# Tuning a minibinder against a bacterial STAS/SEC14 domain-containing protein

Target, a bacterial STAS/SEC14 domain-containing protein (possibly one domain of it): MFTVVKEQGPNVIVEAEGMIHSSDYDVLTPTLEGVVKEHGHANLMIIAEGLKGETPRAMTKDAEFGFGVYKDVKKFALVSDETWLRVAVHMMSPFTGTEEKVFGLDERADAEAWLTA

Starting minibinder: SSEYLKGLIKEYYVNALRIINYLAKKGDDEALLEFGKNPSKGSVEELSKEFKRIRKRIDPEEEED

Every structure and every verdict on binding here was computed rather than measured.

## Trial 1: K10→L + L17→D + P39→V

These binder mutations were predicted to diminish binding sharply relative to the starting design, which remained the reference. Binder K10 had rested against target A63 and F67, L17 against target M59 and D62, and P39 against target H90 and M91. The variant could not be placed reliably. An aspartate beside target D62 may have been repelled, although any of the mutations could have been responsible.

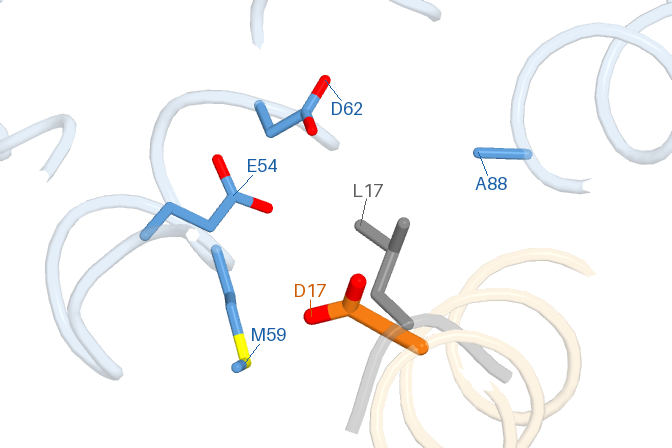
L17→D near target E54, M59, D62 and A88, with the old side chain gray, the new one orange and target residues blue. Only one of the repeated predictions is pictured each time, with dashes for its possible hydrogen bonds; the discussion ignores those that don't recur across predictions.

## Trial 2: D29→T + L32→Y + E63→I

The predicted effect was strongly negative. In the reference, binder D29 hydrogen-bonded to target T83, L32 lay against target T83 and W84, and binder E63 had no lasting partner. No dependable arrangement emerged for the variant, so crowding by the larger tyrosine was only one possible cause.

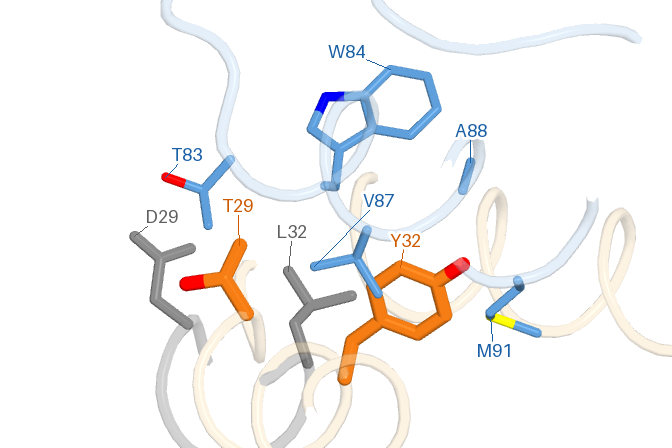
L32→Y + D29→T with target T83, W84, V87, A88 and M91.

## Trial 3: I20→M + V44→T

By the model, this variant was much less likely to bind. Binder I20 had nestled among target W84, V87 and A88, while V44 met target F95. The new complex was too uncertain to interpret, but flexible methionine and polar threonine may have suited these hydrophobic surfaces less well.

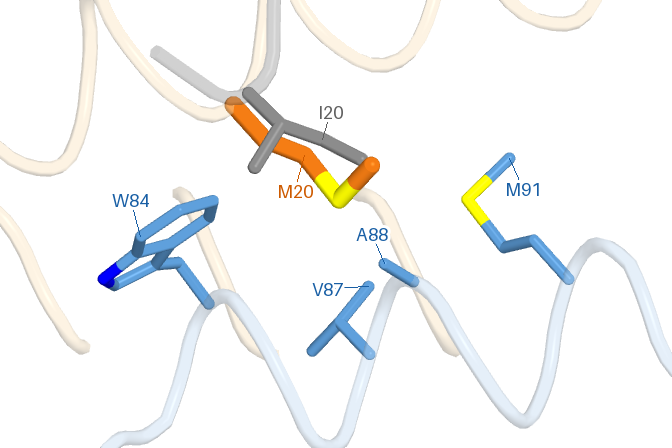
I20→M beside target W84, V87, A88 and M91.

## Trial 4: A16→I + L17→R + F35→H

The modelled interface deteriorated severely, leaving no trustworthy binding geometry. Binder A16 had grazed target M91, F35 had pressed against that same methionine, and L17 had met target M59 and D62. Extra bulk at 16, or more polar side chains at 17 and 35, could have disrupted packing around the target's methionines.

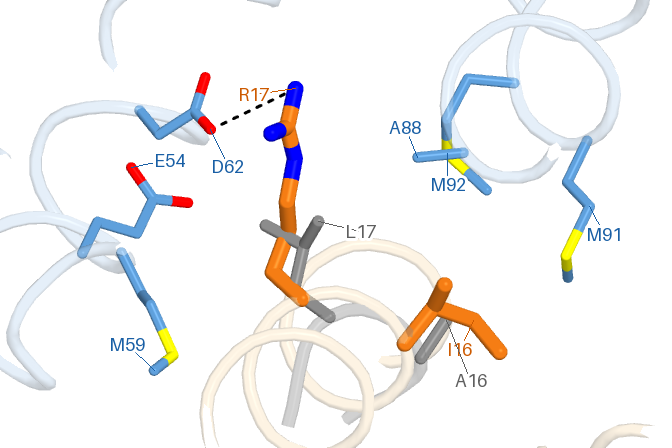
L17→R + A16→I among target E54, M59, D62, A88, M91 and M92.

## Trial 5: R18→F + D29→H

Predicted binding was essentially unchanged, and the reference stayed. Binder F18 touched target M59, as the arginine had. Binder H29 only brushed target T83, without the aspartate's hydrogen bond, and binder L32 also lost contact with that threonine. The bond therefore seemed dispensable, unless the phenylalanine compensated for it.

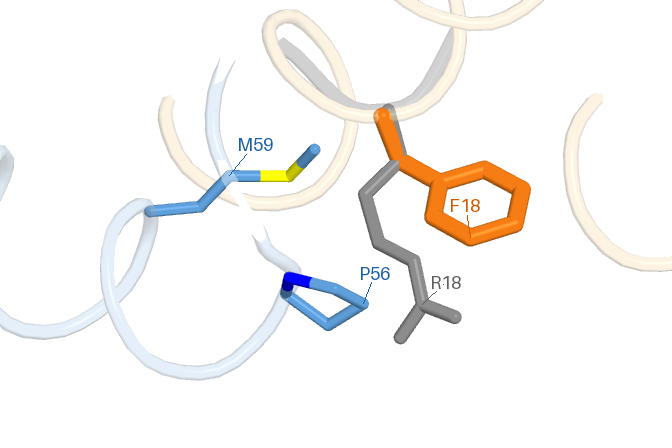
R18→F next to target P56 and M59.

## Trial 6: Y13→L + N15→A + P39→I

This combination was computed to be highly unfavorable. Binder Y13 had spanned target D62, A63 and M92, and P39 had met target H90 and M91, whereas binder N15 had no consistent contact. Losing the broad aromatic ring was a plausible cause, but the variant yielded no reliable structure in which to check.

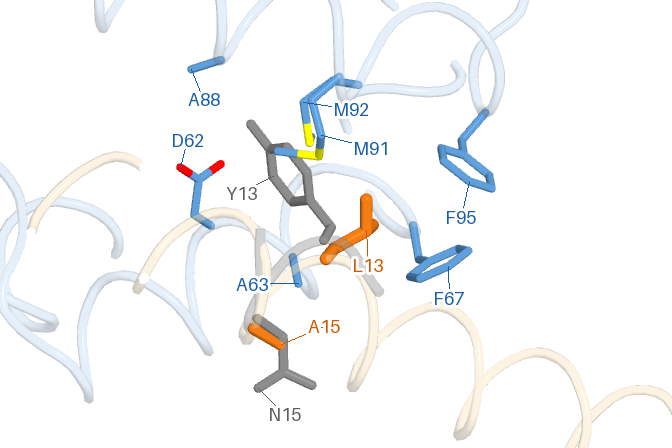
Y13→L + N15→A near target D62, A63, F67, A88, M91, M92 and F95.

## Trial 7: S40→A + E63→K

The predicted effect was neutral, and neither mutation was kept. Both binder positions had lacked steady partners; now A40 reached target P94 and F95, and K63 skimmed target P56. Added contact did not by itself improve the modelled interface.

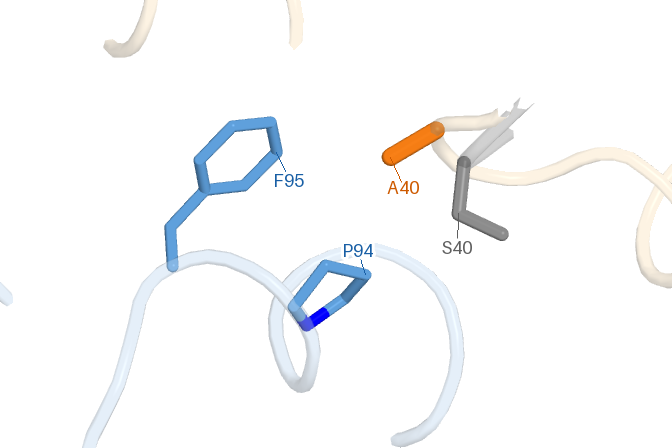
S40→A alongside target P94 and F95.

## Trial 8: L17→M + F51→A

By the model, the variant was about as likely to bind as the reference, which was retained. Binder M17 kept target M59 and exchanged target D62 for A88. Trimming binder F51 removed its contact with target M91, binder Y12 lost its packing and hydrogen bond there, and binder G36 lost its bond to target H90. The contacts did not explain why these losses were tolerated.

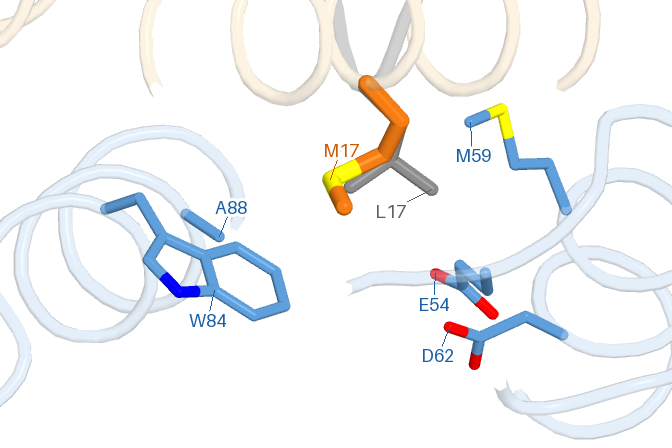
L17→M amid target E54, M59, D62, W84 and A88.

## Trial 9: K10→W + Y13→V + I20→Y

A large drop in predicted binding followed. Binder K10, Y13 and I20 had lined the first helix, touching target residues including F67, M92 and W84, respectively. The variant found no convincing placement, perhaps because enlarging two side chains while shrinking the one between them spoiled the helix's fit.

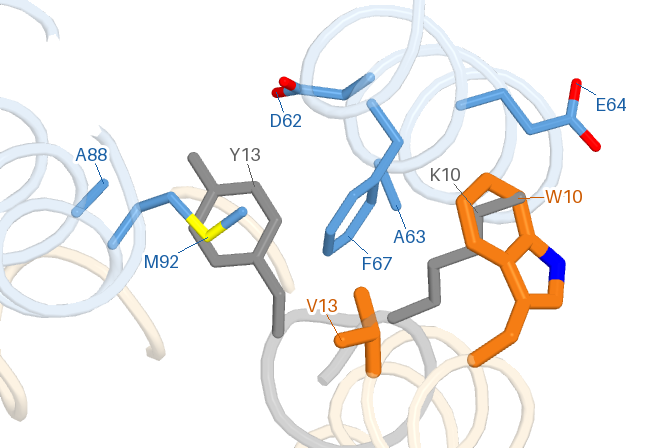
K10→W + Y13→V, laid onto the earlier design's pose, with target D62, A63, E64, F67, A88 and M92.

## Trial 10: K6→V + I9→K + R18→Y

Together these mutations were predicted to boost binding, and the variant became the reference. Binder V6 gave up contact with target F67, K9 kept target F67 and F95 but lost M92, and Y18 stayed on target M59. Lysine's long hydrocarbon stem can lie against aromatic rings despite its charged tip.

Meanwhile, binder Y13 gained a hydrogen bond to the backbone of target A88 and contact with target M91. Better seating of this tyrosine may have produced the gain, which could not be assigned to any single mutation.

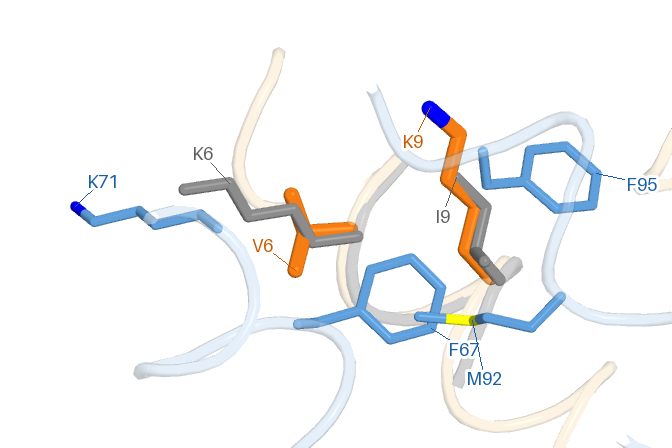
I9→K + K6→V with target F67, K71, M92 and F95.

## Trial 11: V14→A + N21→Q

The modelled interface improved, and both mutations were carried forward. Binder A14, like the valine, only grazed target M59, T60 and A63. Binder Q21 preserved the asparagine's contact with target M59 and its hydrogen bond to the backbone of target E54, while adding a further bond to E54 and packing against target W84.

Glutamine's extra methylene plausibly supplied the reach, though it was not tested alone. Elsewhere, binder K10, Y13 and I20 picked up target E64, A88 and M91, respectively, while binder D29 left target T83.

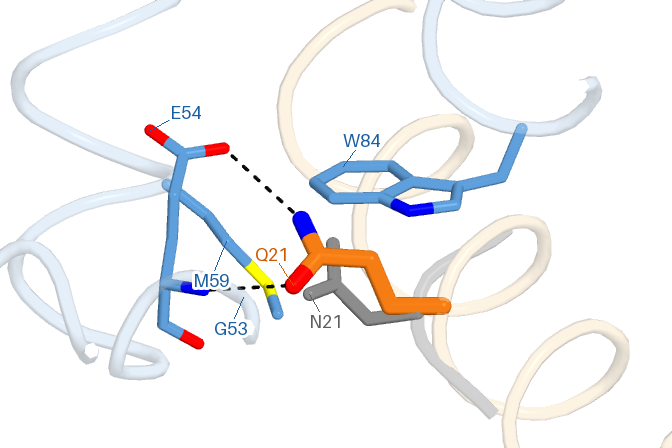
N21→Q beside target G53, E54, M59 and W84.

## Trial 12: K9→R + Q21→S

Against the new reference, this pair was computed to be very unfavorable, with no credible bound arrangement. Binder K9 had lain on target F67 and F95, and Q21 had bridged target E54, M59 and W84. Serine was probably too short for that bridge, although the arginine may also have interfered.

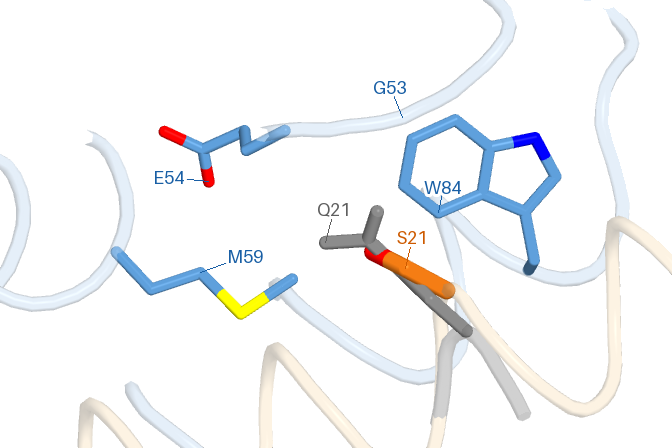
Q21→S near target G53, E54, M59 and W84.

## Trial 13: D29→Y + S40→H

The predicted effect was negative. Neither binder position had a steady partner in the reference; afterwards, Y29 leaned on target T83 and H40 brushed target M91. However, binder Y12 lost its hydrogen bond to that methionine's backbone, binder P39 parted from the same residue, and binder V44 left target F95. The bulkier side chains may have shifted more useful contacts out of place.

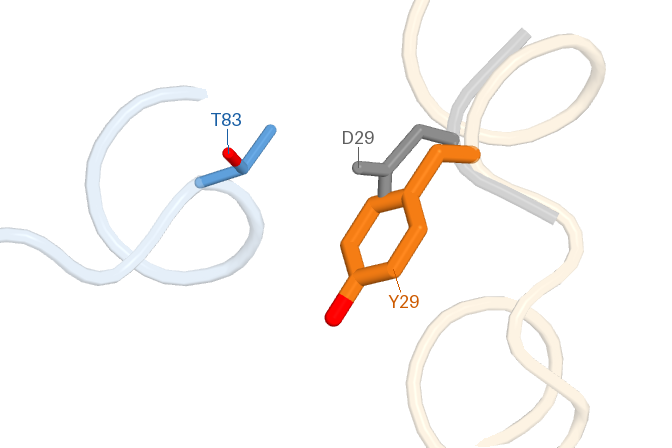
D29→Y next to target T83.

## Trial 14: Y12→V + L17→V

These mutations were predicted to diminish binding greatly. Binder V12 still touched target F95 but lost the tyrosine's packing and hydrogen bond with target M91. Binder V17 no longer reached target M59 or D62, and binder Y13 switched its hydrogen bond from target A88 to D62. Valine, short and less suited to helices, apparently could not fill at least one of these roles.

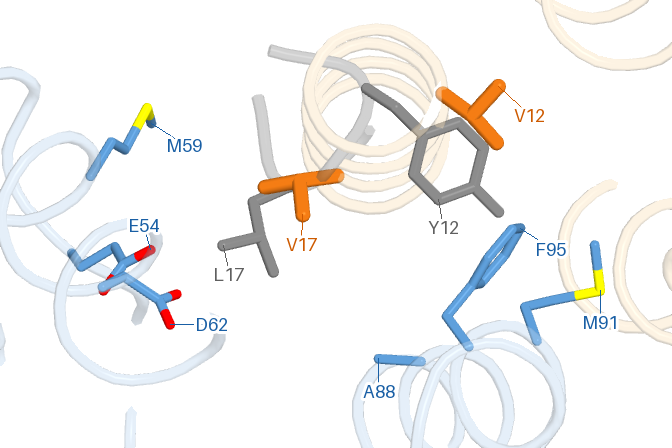
L17→V + Y12→V with target E54, M59, D62, A88, M91 and F95.

## Trial 15: A14→Q + F35→L

By the model, binding became far less likely. Binder Q14 hydrogen-bonded to target T60, which the alanine had hardly touched, and L35 kept the phenylalanine's contact with target M91. Yet binder K10 lost target A63 and E64, and binder Y12 lost its bond to target M91. The new hydrogen bond may have come at the expense of overall fit.

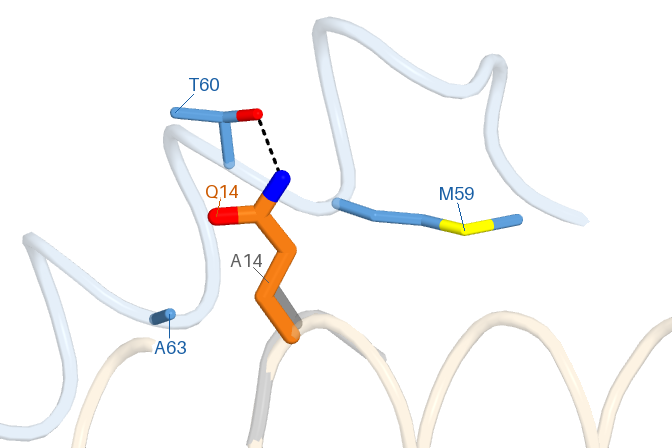
A14→Q beside target M59, T60 and A63.

## Trial 16: V6→L + G36→A

This pair was computed to be favorable and joined the reference. Binder L6 reached target F67, which the valine had not. Binder A36 kept the glycine's backbone hydrogen bond to target H90 and added contact with target V87. Both replacements add modest hydrophobic surface and generally favor helices, so either could have helped.

Binder D29 also regained its bond to target T83, and binder E63 met target P56, although binder A16 and I20 lost target M91, and binder L32 lost target V87.

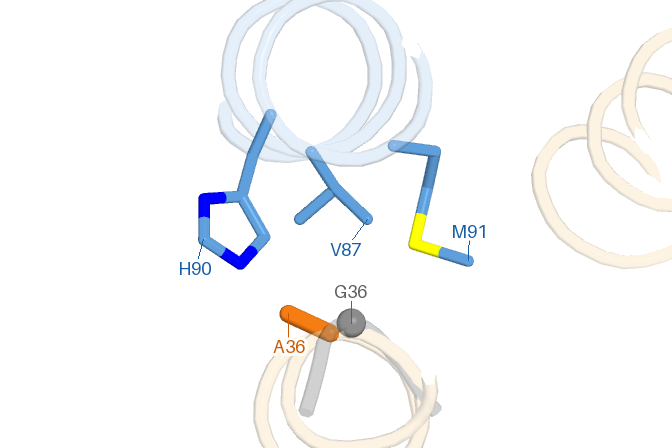
G36→A near target V87, H90 and M91.

## Trial 17: K10→I + Y12→W + S40→H

The modelled interface deteriorated. Binder I10 kept target A63 and E64 but lost F67, while H40 gained target M91. Binder W12 covered target F67, M91 and F95, yet lacked the tyrosine's hydrogen bond to the M91 backbone. Binder Y13 also lost packing on target A88, and D29 its bond to target T83. More aromatic surface seemingly did not offset these losses.

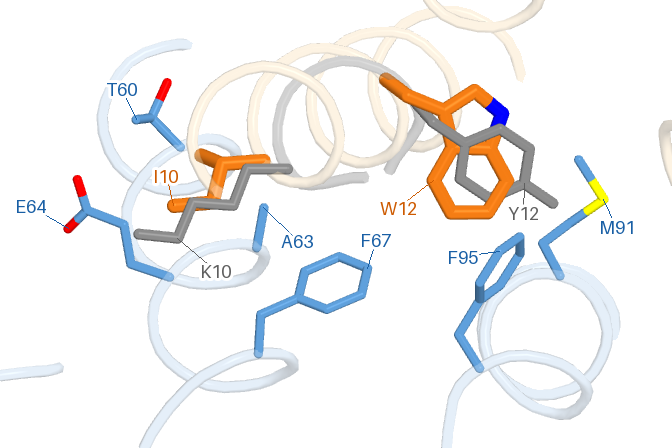
K10→I + Y12→W among target T60, A63, E64, F67, M91 and F95.

## Trial 18: Y12→W + S40→H

Here the predicted effect was strongly negative. Binder W12 touched target M91 and F95 without the tyrosine's hydrogen bond, and H40 merely skimmed target M91. Binder Y13 stopped packing on target A88, and D29 left target T83. Keeping binder K10 thus brought no rescue.

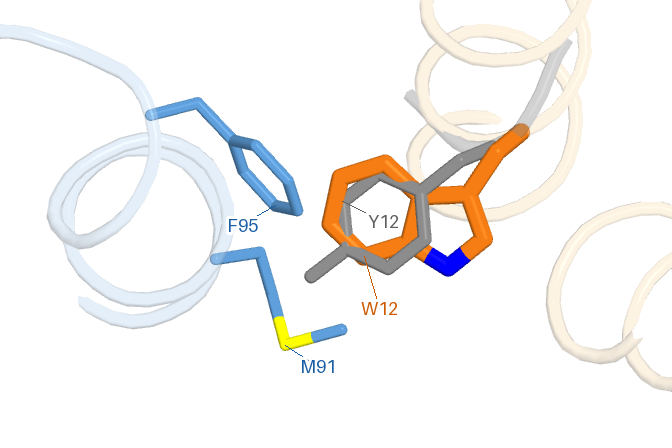
Y12→W alongside target M91 and F95.

## Trial 19: K10→I + Y12→W

Predicted binding fell steeply. Binder I10 lost target F67, W12 lacked the bond to target M91, and binder Y13 and D29 suffered the same losses as in trial 18. Tryptophan, shared by trials 17 to 19, was the likeliest culprit, though never tested alone. The contacts did not clearly explain why the triple mutant fared less badly than either pair.

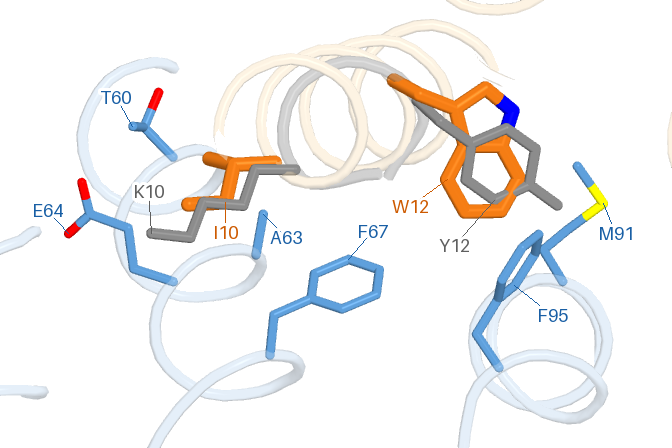
K10→I + Y12→W with target T60, A63, E64, F67, M91 and F95.

## The final design and what the predictions favor

The best design came from trial 16: SSEYLLGLKKEYYANALYIIQYLAKKGDDEALLEFAKNPSKGSVEELSKEFKRIRKRIDPEEEED

It carried K6→L + I9→K + V14→A + R18→Y + N21→Q + G36→A and was predicted to bind far better than the start. In its confidently modelled interface, the binder's tail also took part: E64 formed a salt bridge with target R57, and D65 hydrogen-bonded to target S22 and T55.

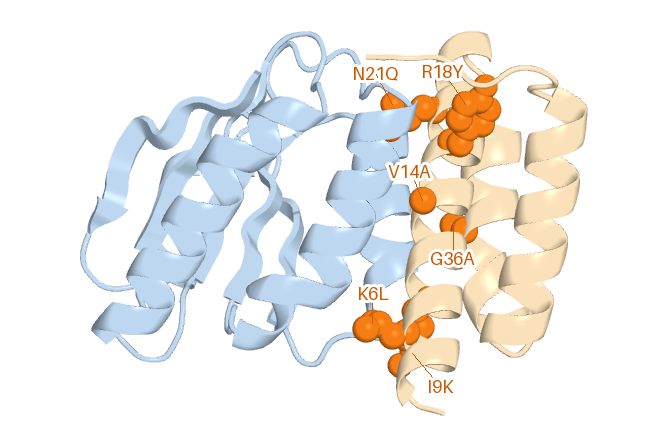
The final complex, with the target pale blue, the binder pale orange and side chains that differ from the start as orange spheres.

The predictions favored a binder that covered the target's hydrophobic M59, F67, W84, V87, M91 and F95 while hydrogen-bonding to its backbone. On the binder's first helix, that meant tyrosines at 12 and 13 bonded to target M91 and A88, and glutamine at 21 reaching target E54. Around them, the favored binders had leucine at 6, long lysines at 9 and 10, leucine or methionine at 17, and isoleucine at 20. The second helix contributed L32, F35, a small A36 and P39, while binder position 18 accepted several large side chains.

Because mutations always came in groups, the warnings remained inferences. The predictions disfavored charge at binder position 17, shorter side chains at 12, 13, 17 or 21, tryptophan at 12, and new contacts gained by displacing established ones.